The target was a type II toxin-antitoxin system RelE/ParE family toxin.

Target sequence: MIALRFRKEAEADLRDVVSYYRDVAPEVLPRILDDIHHALRRLQDYPQLGAAVEGRSFRRIVTLRYHFKIAYLIEEPFLTVLGIFRYQDRES

Starting minibinder: QKSIEDLPGNSKNYLQFLANVIVYLEENGLDFEKGMEIFRRIIAERVEAGEKDIDLDSFMKEFKEEVAKQ

The two are predicted to dock like this:
């Protein structure tokens, strides 16, 4: 299982998710965190599961339930999470 | 970042630890950047010490104590 690490930007993204959903739908927040967790566990087992972004070194996966995008790099021996955001709800 | 053992990468429920820390900081109006620095330091120390599975309750107790020293 590849080791997981977060860049500071991804940590801040998670803070933003927590802060937002605590405010607007606190009962949903645990389910969102479970959804993100499940996706990350799959990536640790299968790092190349996410779609490669053309012309870029990073990959993306979409979470199963709430459709968060997770941008990441494979930097052996690490899987580095670059960002966590909603899928195309807003302009990129 | 010196070795794989210095990183919290495969700790059980790393996301759960991170989410709990963030919730605690937000609920108590504490500085996020300082809190995250403390979070990363405690994780690194436990990984360096060879802790095979980091217990969430003991981690959160230590985190709250360290934050209180700020």
């Amino acid at each position: 299982m590849i080791a997981l690490r977060f860049r500071k930007e991804a940590e801040a993204d998670l803070r933003d998710v927590v802060s937002y959903y605590r405010d607007v739908a606190p009962e949903v927040l645990p389910r969102i965190l479970d959804d993100i967790h499940h996706a990350l566990r799959r990536l640790q087992d299968y790092p190349q599961l996410g779609a490669a972004v053309e012309g870029r070194s990073f990959r993306r996966i979409v979470t199963l339930r709430y459709h968060f995008k997770i941008a990441y790099l494979i930097e052996e021996p690490f899987l580095t999470v670059l960002g966590i955001f909603r899928y195309q709800d807003r302009e990129s | 970042q010196k070795s794989i053992e210095d990183l919290p990468g495969n700790s059980k429920n790393y996301l759960q630890f991170l989410a709990n820390v963030i919730v605690y900081l937000e609920e108590n109006g504490l500085d996020f950047e300082k809190g995250m620095e403390i979070f990363r330091r405690i994780i690194a120390e436990r990984v360096e010490a060879g802790e095979k599975d980091i217990d969430l309750d003991s981690f959160m107790k230590e985190f709250k104590e360290e934050v209180a020293k700020q």

All structures and binding effects described here were computed, not measured, and remain predictions however plausible.

## Round 1

Q1N/I22W/R40V was predicted to weaken binding greatly relative to the starting design. Binder I22 had rested against target L14, R15 and V18, and binder R40 had formed a salt bridge with target E11, while binder Q1 had no lasting contact. The variant could not be placed reliably. Crowding by tryptophan and loss of the charge pair were both possible causes.

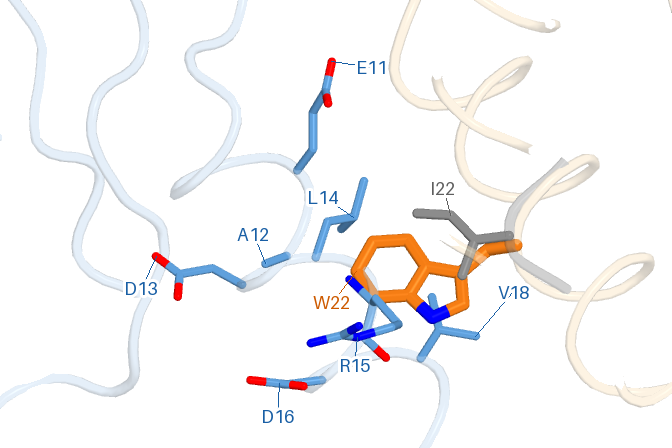
I22W overlaid on the earlier pose near target L14, R15 and V18, with the old side chain gray, the new one orange and target residues blue. The close-ups each come from a single predicted structure, whose polar contacts are dashed; only those that persist from model to model count as bonds in the text.

## Round 2

F32E was expected to hurt. From the binder's second helix, F32 had lain against target A12 and R15. Glutamate might in principle pair with that arginine, but no dependable complex emerged, suggesting that charge could not replace the ring's broad nonpolar surface.

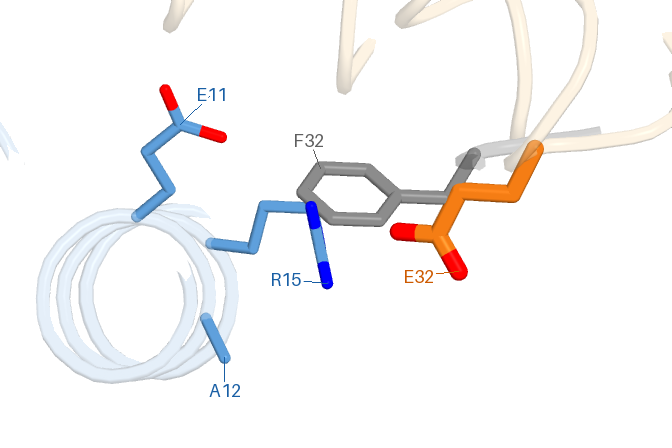
F32E beside target E11, A12 and R15.

## Round 3

G9K left predicted binding about the same and was not kept. This binder loop position went from grazing target L4 to grazing target M1. The binder shifted, gaining hydrogen bonds to target Q44 and E11 and a contact with target H37, while its N10 left target A3. These changes may have offset one another.

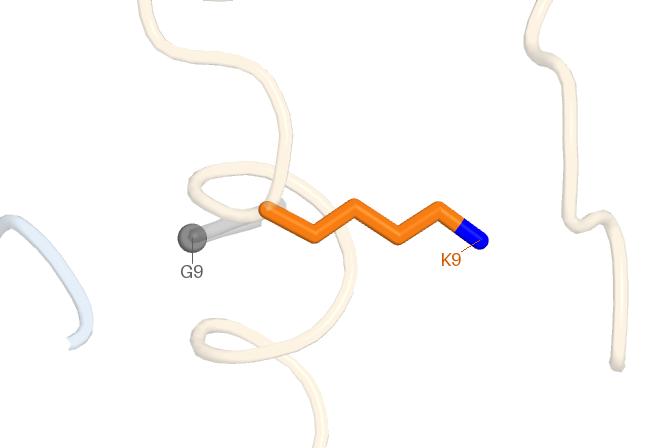
G9K in superimposed binders, with no target residue near enough to draw.

## Round 4

I4L/E27V/F32S was predicted to diminish binding sharply. Binder I4 and E27 had only skimmed target A3 and R22, respectively, so removing the ring from target A12 and R15 was the likeliest cause. The variant's placement was uncertain, however, and serine was not tested alone.

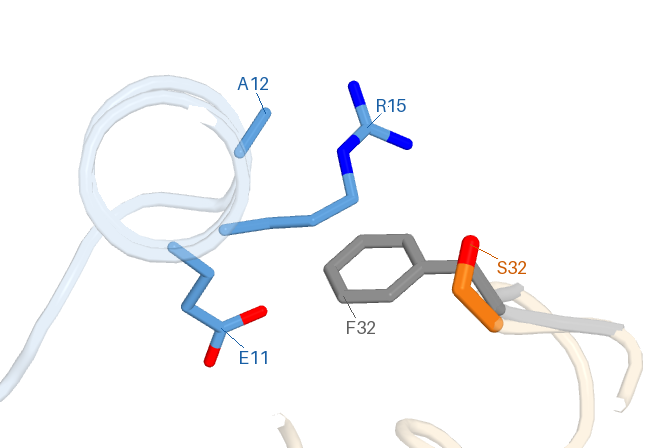
F32S overlaid near target E11, A12 and R15.

## Round 5

R40M alone was expected to hurt badly. In the binder's second helix, R40 had paired with target E11 while lying near the like charge of target K8. Neutral methionine gave no trustworthy pose, which suggested that the salt bridge was worth more than any relief from repulsion.

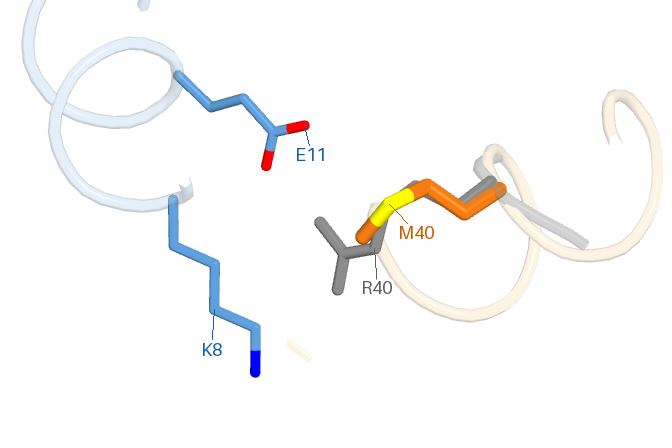
R40M overlaid near target K8 and E11.

## Round 6

Y14M made little difference to predicted binding and was set aside. Methionine preserved the contact between this position in the binder's first helix and target F6, although binder N10 lost touch with target A3. A flexible nonpolar chain could apparently stand in for the ring.

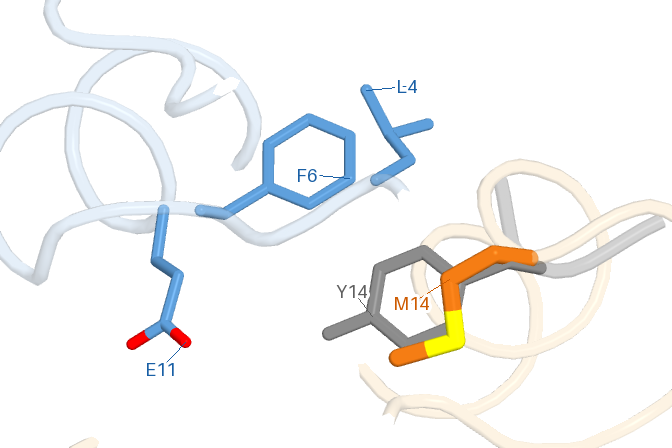
Y14M beside target L4, F6 and E11.

## Round 7

With N10A/F32L/M36L, binding was predicted to weaken. Binder N10 had touched target A3, binder F32 had covered target A12 and R15, and binder M36 had met target E11. No reliable arrangement was found. The leucines kept the second helix nonpolar but may have fitted less well.

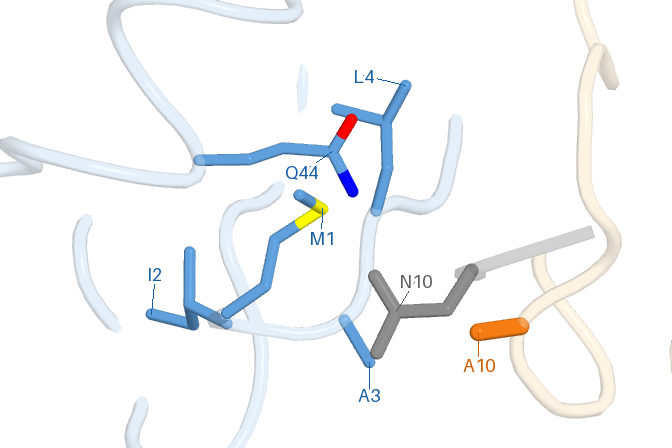
N10A overlaid near target M1, I2, A3 and L4.

## Round 8

L7Y/Y14R/F32P was expected to hurt. Binder L7 had no stable partner, but arginine put a charge where binder Y14 had met target F6. Proline removed the ring facing target A12 and R15 and may have distorted the helix. Without a dependable pose, these explanations remained tentative.

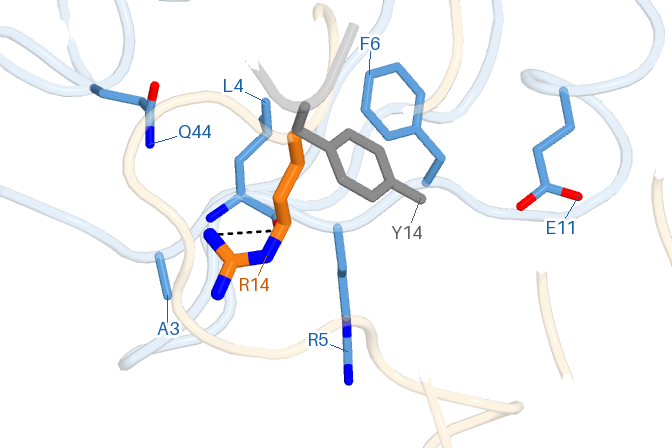
Y14R beside target L4, R5, F6 and E11.

## Round 9

Y14W/I22Q/R40N was predicted to diminish binding. It enlarged the ring beside target F6, made the side chain facing target L14 and V18 polar, and removed the charge that paired with target E11. The binding mode was unresolved, though round 5 made the lost salt bridge a reasonable suspect.

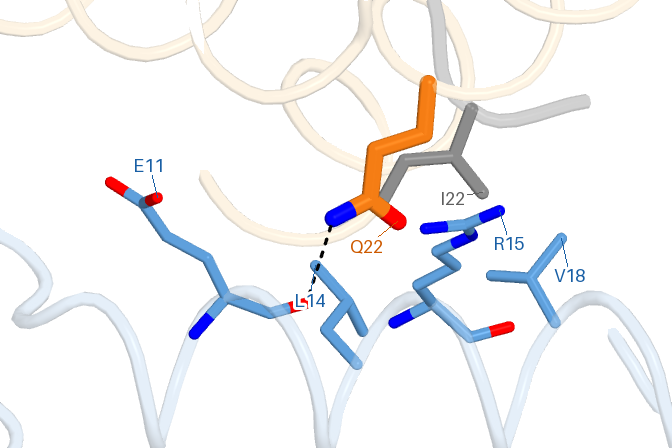
I22Q beside target L14, R15 and V18.

## Round 10

I4W/Y14I/I22R was expected to hurt severely. Arginine in place of binder I22 may have been repelled by target R15. The side chains near target A3 and F6 also changed shape, and the binder had no convincing placement, so the cause could not be isolated.

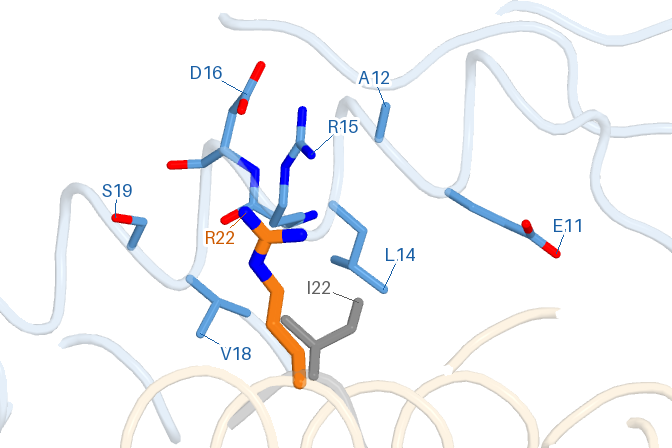
I22R overlaid near target L14, R15, V18 and S19.

## Round 11

Q1F/Y14D/E26G was predicted to weaken binding. Binder Q1 had no steady contact, and binder E26 had only brushed target R15, S19 and R22. The new complex was uncertain, but aspartate plausibly suited the nonpolar target F6 poorly, and glycine may have loosened the binder's first helix.

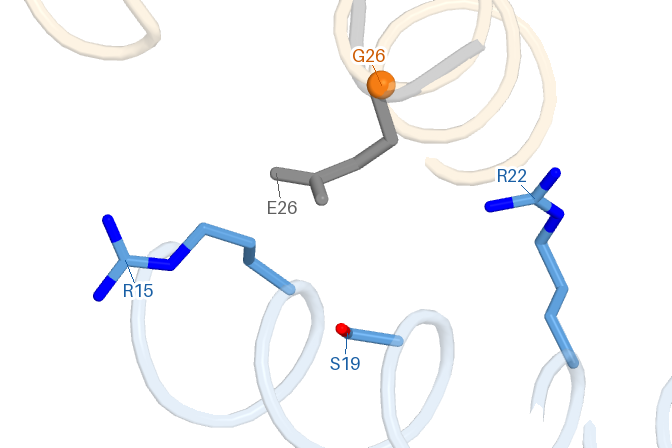
E26G overlaid near target R15, S19 and R22.

## Round 12

N10G was predicted to boost binding greatly, and the variant became the best design so far. Asparagine in this binder loop had leaned on target A3, whereas glycine made no lasting contact. The binder shifted so that its S3 reached target F78, and its I4 settled against target L4 with a hydrogen bond between their backbones. Binder A19 and I22 lost contact with target L33 and L14, respectively. Glycine allows unusual backbone angles and may have freed the loop to lie along the target's strand.

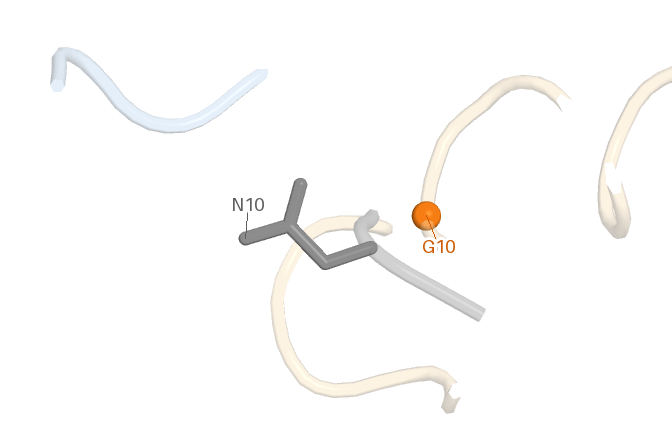
N10G in superimposed binders, with no target residue near enough to draw.

## Round 13

Added to the N10G design, S3F/K12S/I22E was expected to hurt considerably. Phenylalanine lacked the hydroxyl with which binder S3 had hydrogen-bonded to the backbone of target L4. Serine shortened the side chain lying on target H37, and glutamate brought charge toward target R15 and V18. No reliable pose emerged to distinguish these effects.

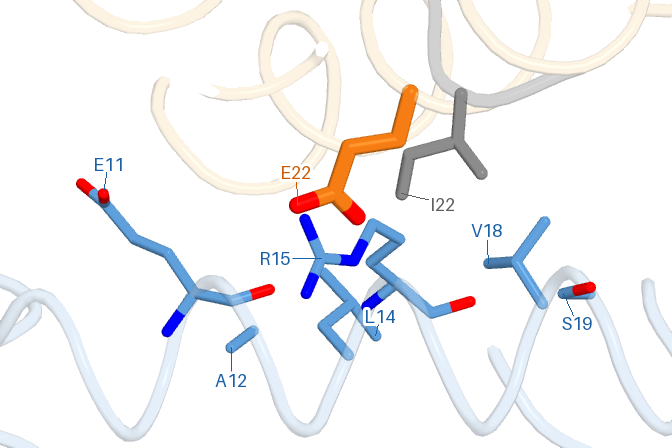
I22E beside target L14, R15, V18 and S19.

## Round 14

F32L was predicted to weaken binding drastically. Binder F32 had spanned target E11, A12 and R15, and with leucine the binder could not be positioned with confidence. Being nonpolar was apparently not enough; the size and flatness of the ring probably mattered too.

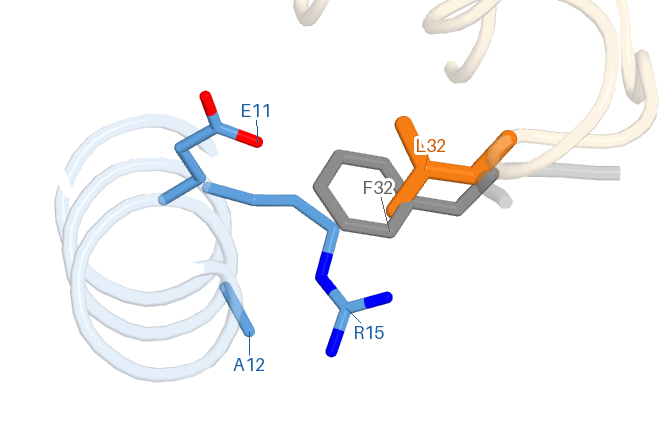
F32L beside target E11, A12 and R15.

## Round 15

S11F/V23L/M36A was predicted to diminish binding greatly. Binder position 11 traded a hydrogen bond with target H37 for packing against target L4, H37 and L40, and binder L23 reached target V18 as well as R22. However, binder A36 scarcely reached target E11, and binder K12 lost its backbone hydrogen bond to target H37. With gains elsewhere too, including a salt bridge to target R22, the contacts did not readily explain so large a decline.

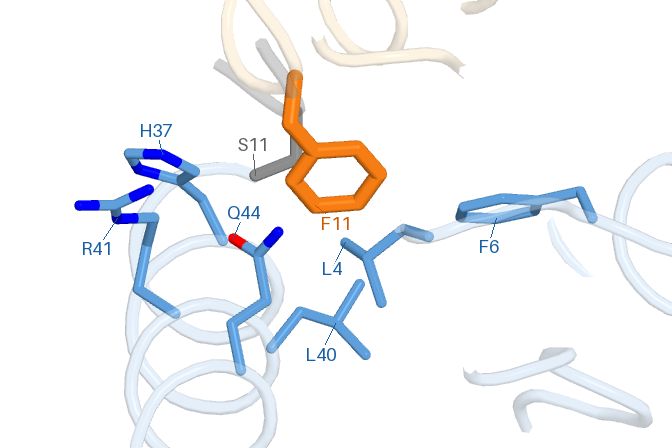
S11F beside target L4, H37 and L40.

## Round 16

L15F/F17L/D53N was predicted to strengthen binding, and all three substitutions joined N10G in the best design so far. In the binder's first helix, L15 had touched target L14, I36 and H37. Phenylalanine kept these and extended to target F6, L33 and L40, apparently filling a nonpolar hollow more completely. Binder positions 17 and 53 had no steady target contact before or after, making L15F the likeliest contributor, though it was not isolated.

The binder also shifted. Its L7 came to rest on target A3, P77 and F78, while its S3 and I4 left target F78 and L4, respectively.

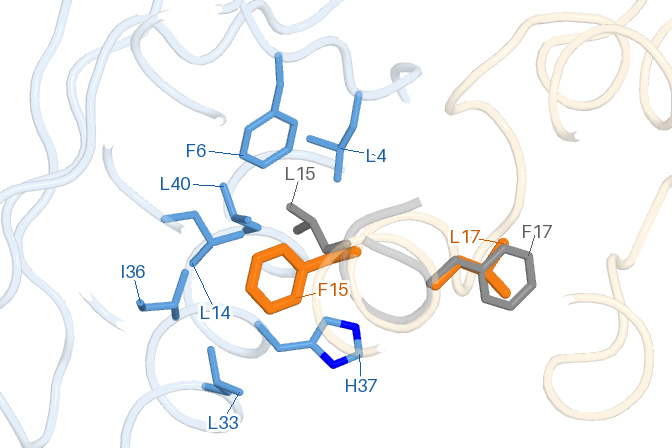
L15F/F17L in superimposed binders, with target F6, L14, L33, I36, H37 and L40.

## Round 17

K12M/F15L/I22E was expected to hurt greatly. Binder K12 had hydrogen-bonded to target R41 through its backbone, which methionine could in principle also do. Leucine withdrew the ring from the hollow around target F6 and L40, and glutamate placed a charge near target L14, R15 and V18. The variant had no dependable pose.

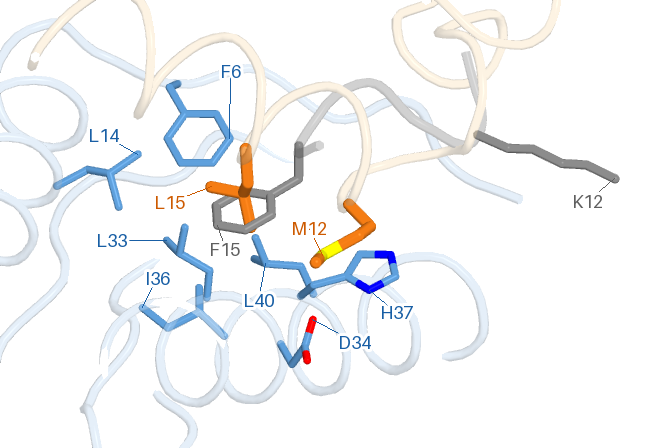
K12M/F15L with target F6, L33, I36, H37 and L40.

## Round 18

I22E alone left predicted binding essentially unchanged and was not adopted. Glutamate still lay against target L14 and R15, losing target V18 but hydrogen-bonding to the backbone of target R15. In the binder's loop, S11 replaced G9 as the backbone partner of target L4. This tolerance suggested that the previous round's decline involved K12M, F15L or the combination of substitutions.

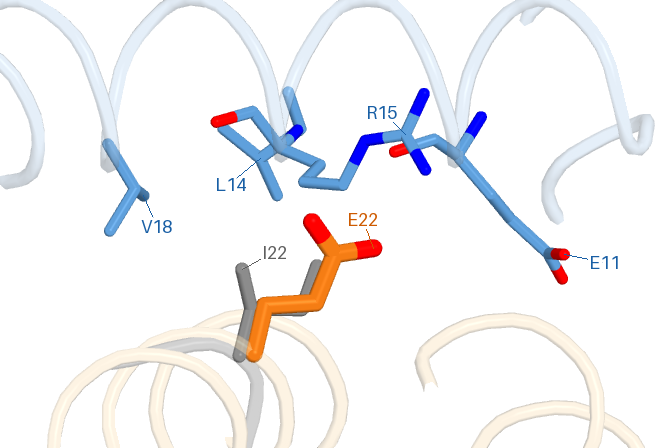
I22E beside target E11, L14, R15 and V18.

## Round 19

F32R was predicted to weaken binding sharply. It replaced the binder's ring over target E11, A12 and R15 with a flexible, positive side chain, and no credible complex resulted. Repulsion from target R15 may have contributed, but loss of the ring better fitted all the replacements tried here.

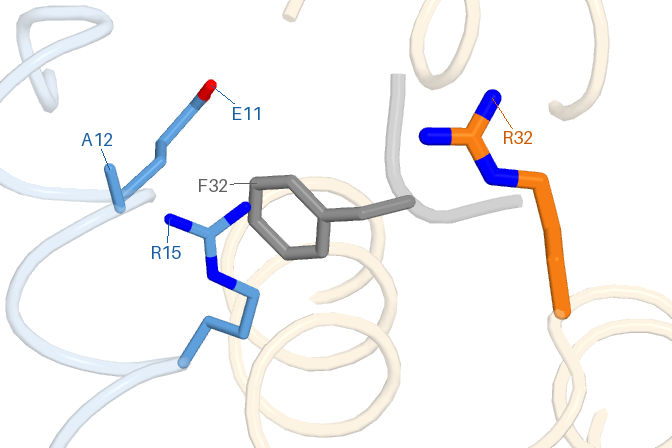
F32R overlaid near target E11, A12 and R15.

## The final design

The best design overall carried N10G/L15F/F17L/D53N and was predicted to bind far more strongly than the start, with a confidently modelled interface.

Final sequence: QKSIEDLPGGSKNYFQLLANVIVYLEENGLDFEKGMEIFRRIIAERVEAGEKNIDLDSFMKEFKEEVAKQ

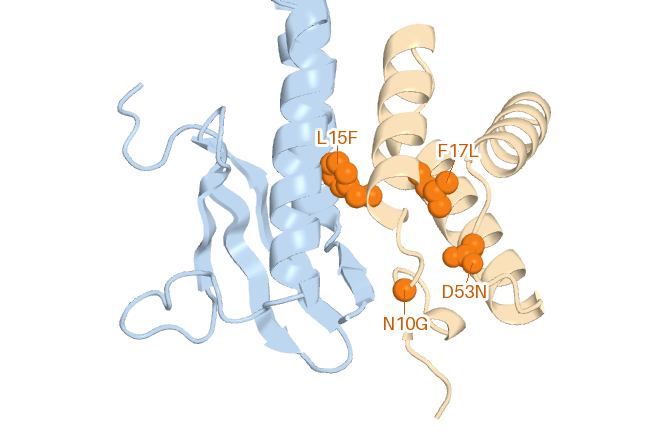
The final complex, with the target pale blue, the binder pale orange and side chains that differ from the start as orange spheres.

The predictions favored a nonpolar face on the binder's first helix, with F15 reaching into the hollow formed by target F6, L14, L33, I36, H37 and L40, and binder L18 alongside. Binder position 14 accepted tyrosine or methionine against target F6, and position 22 accepted isoleucine or, in the final background, glutamate. In the binder's loop, glycine was favored at position 10, probably for its flexibility; the final model had binder L7 on target A3, P77 and F78, and binder G9 hydrogen-bonded to the backbone of target L4.

On the binder's second helix, the predictions favored the aromatic F32 over target A12 and R15, and the positive R40 paired with target E11, with binder M36 nearby. The clearest changes to avoid were replacing that ring, even with leucine, and removing that charge.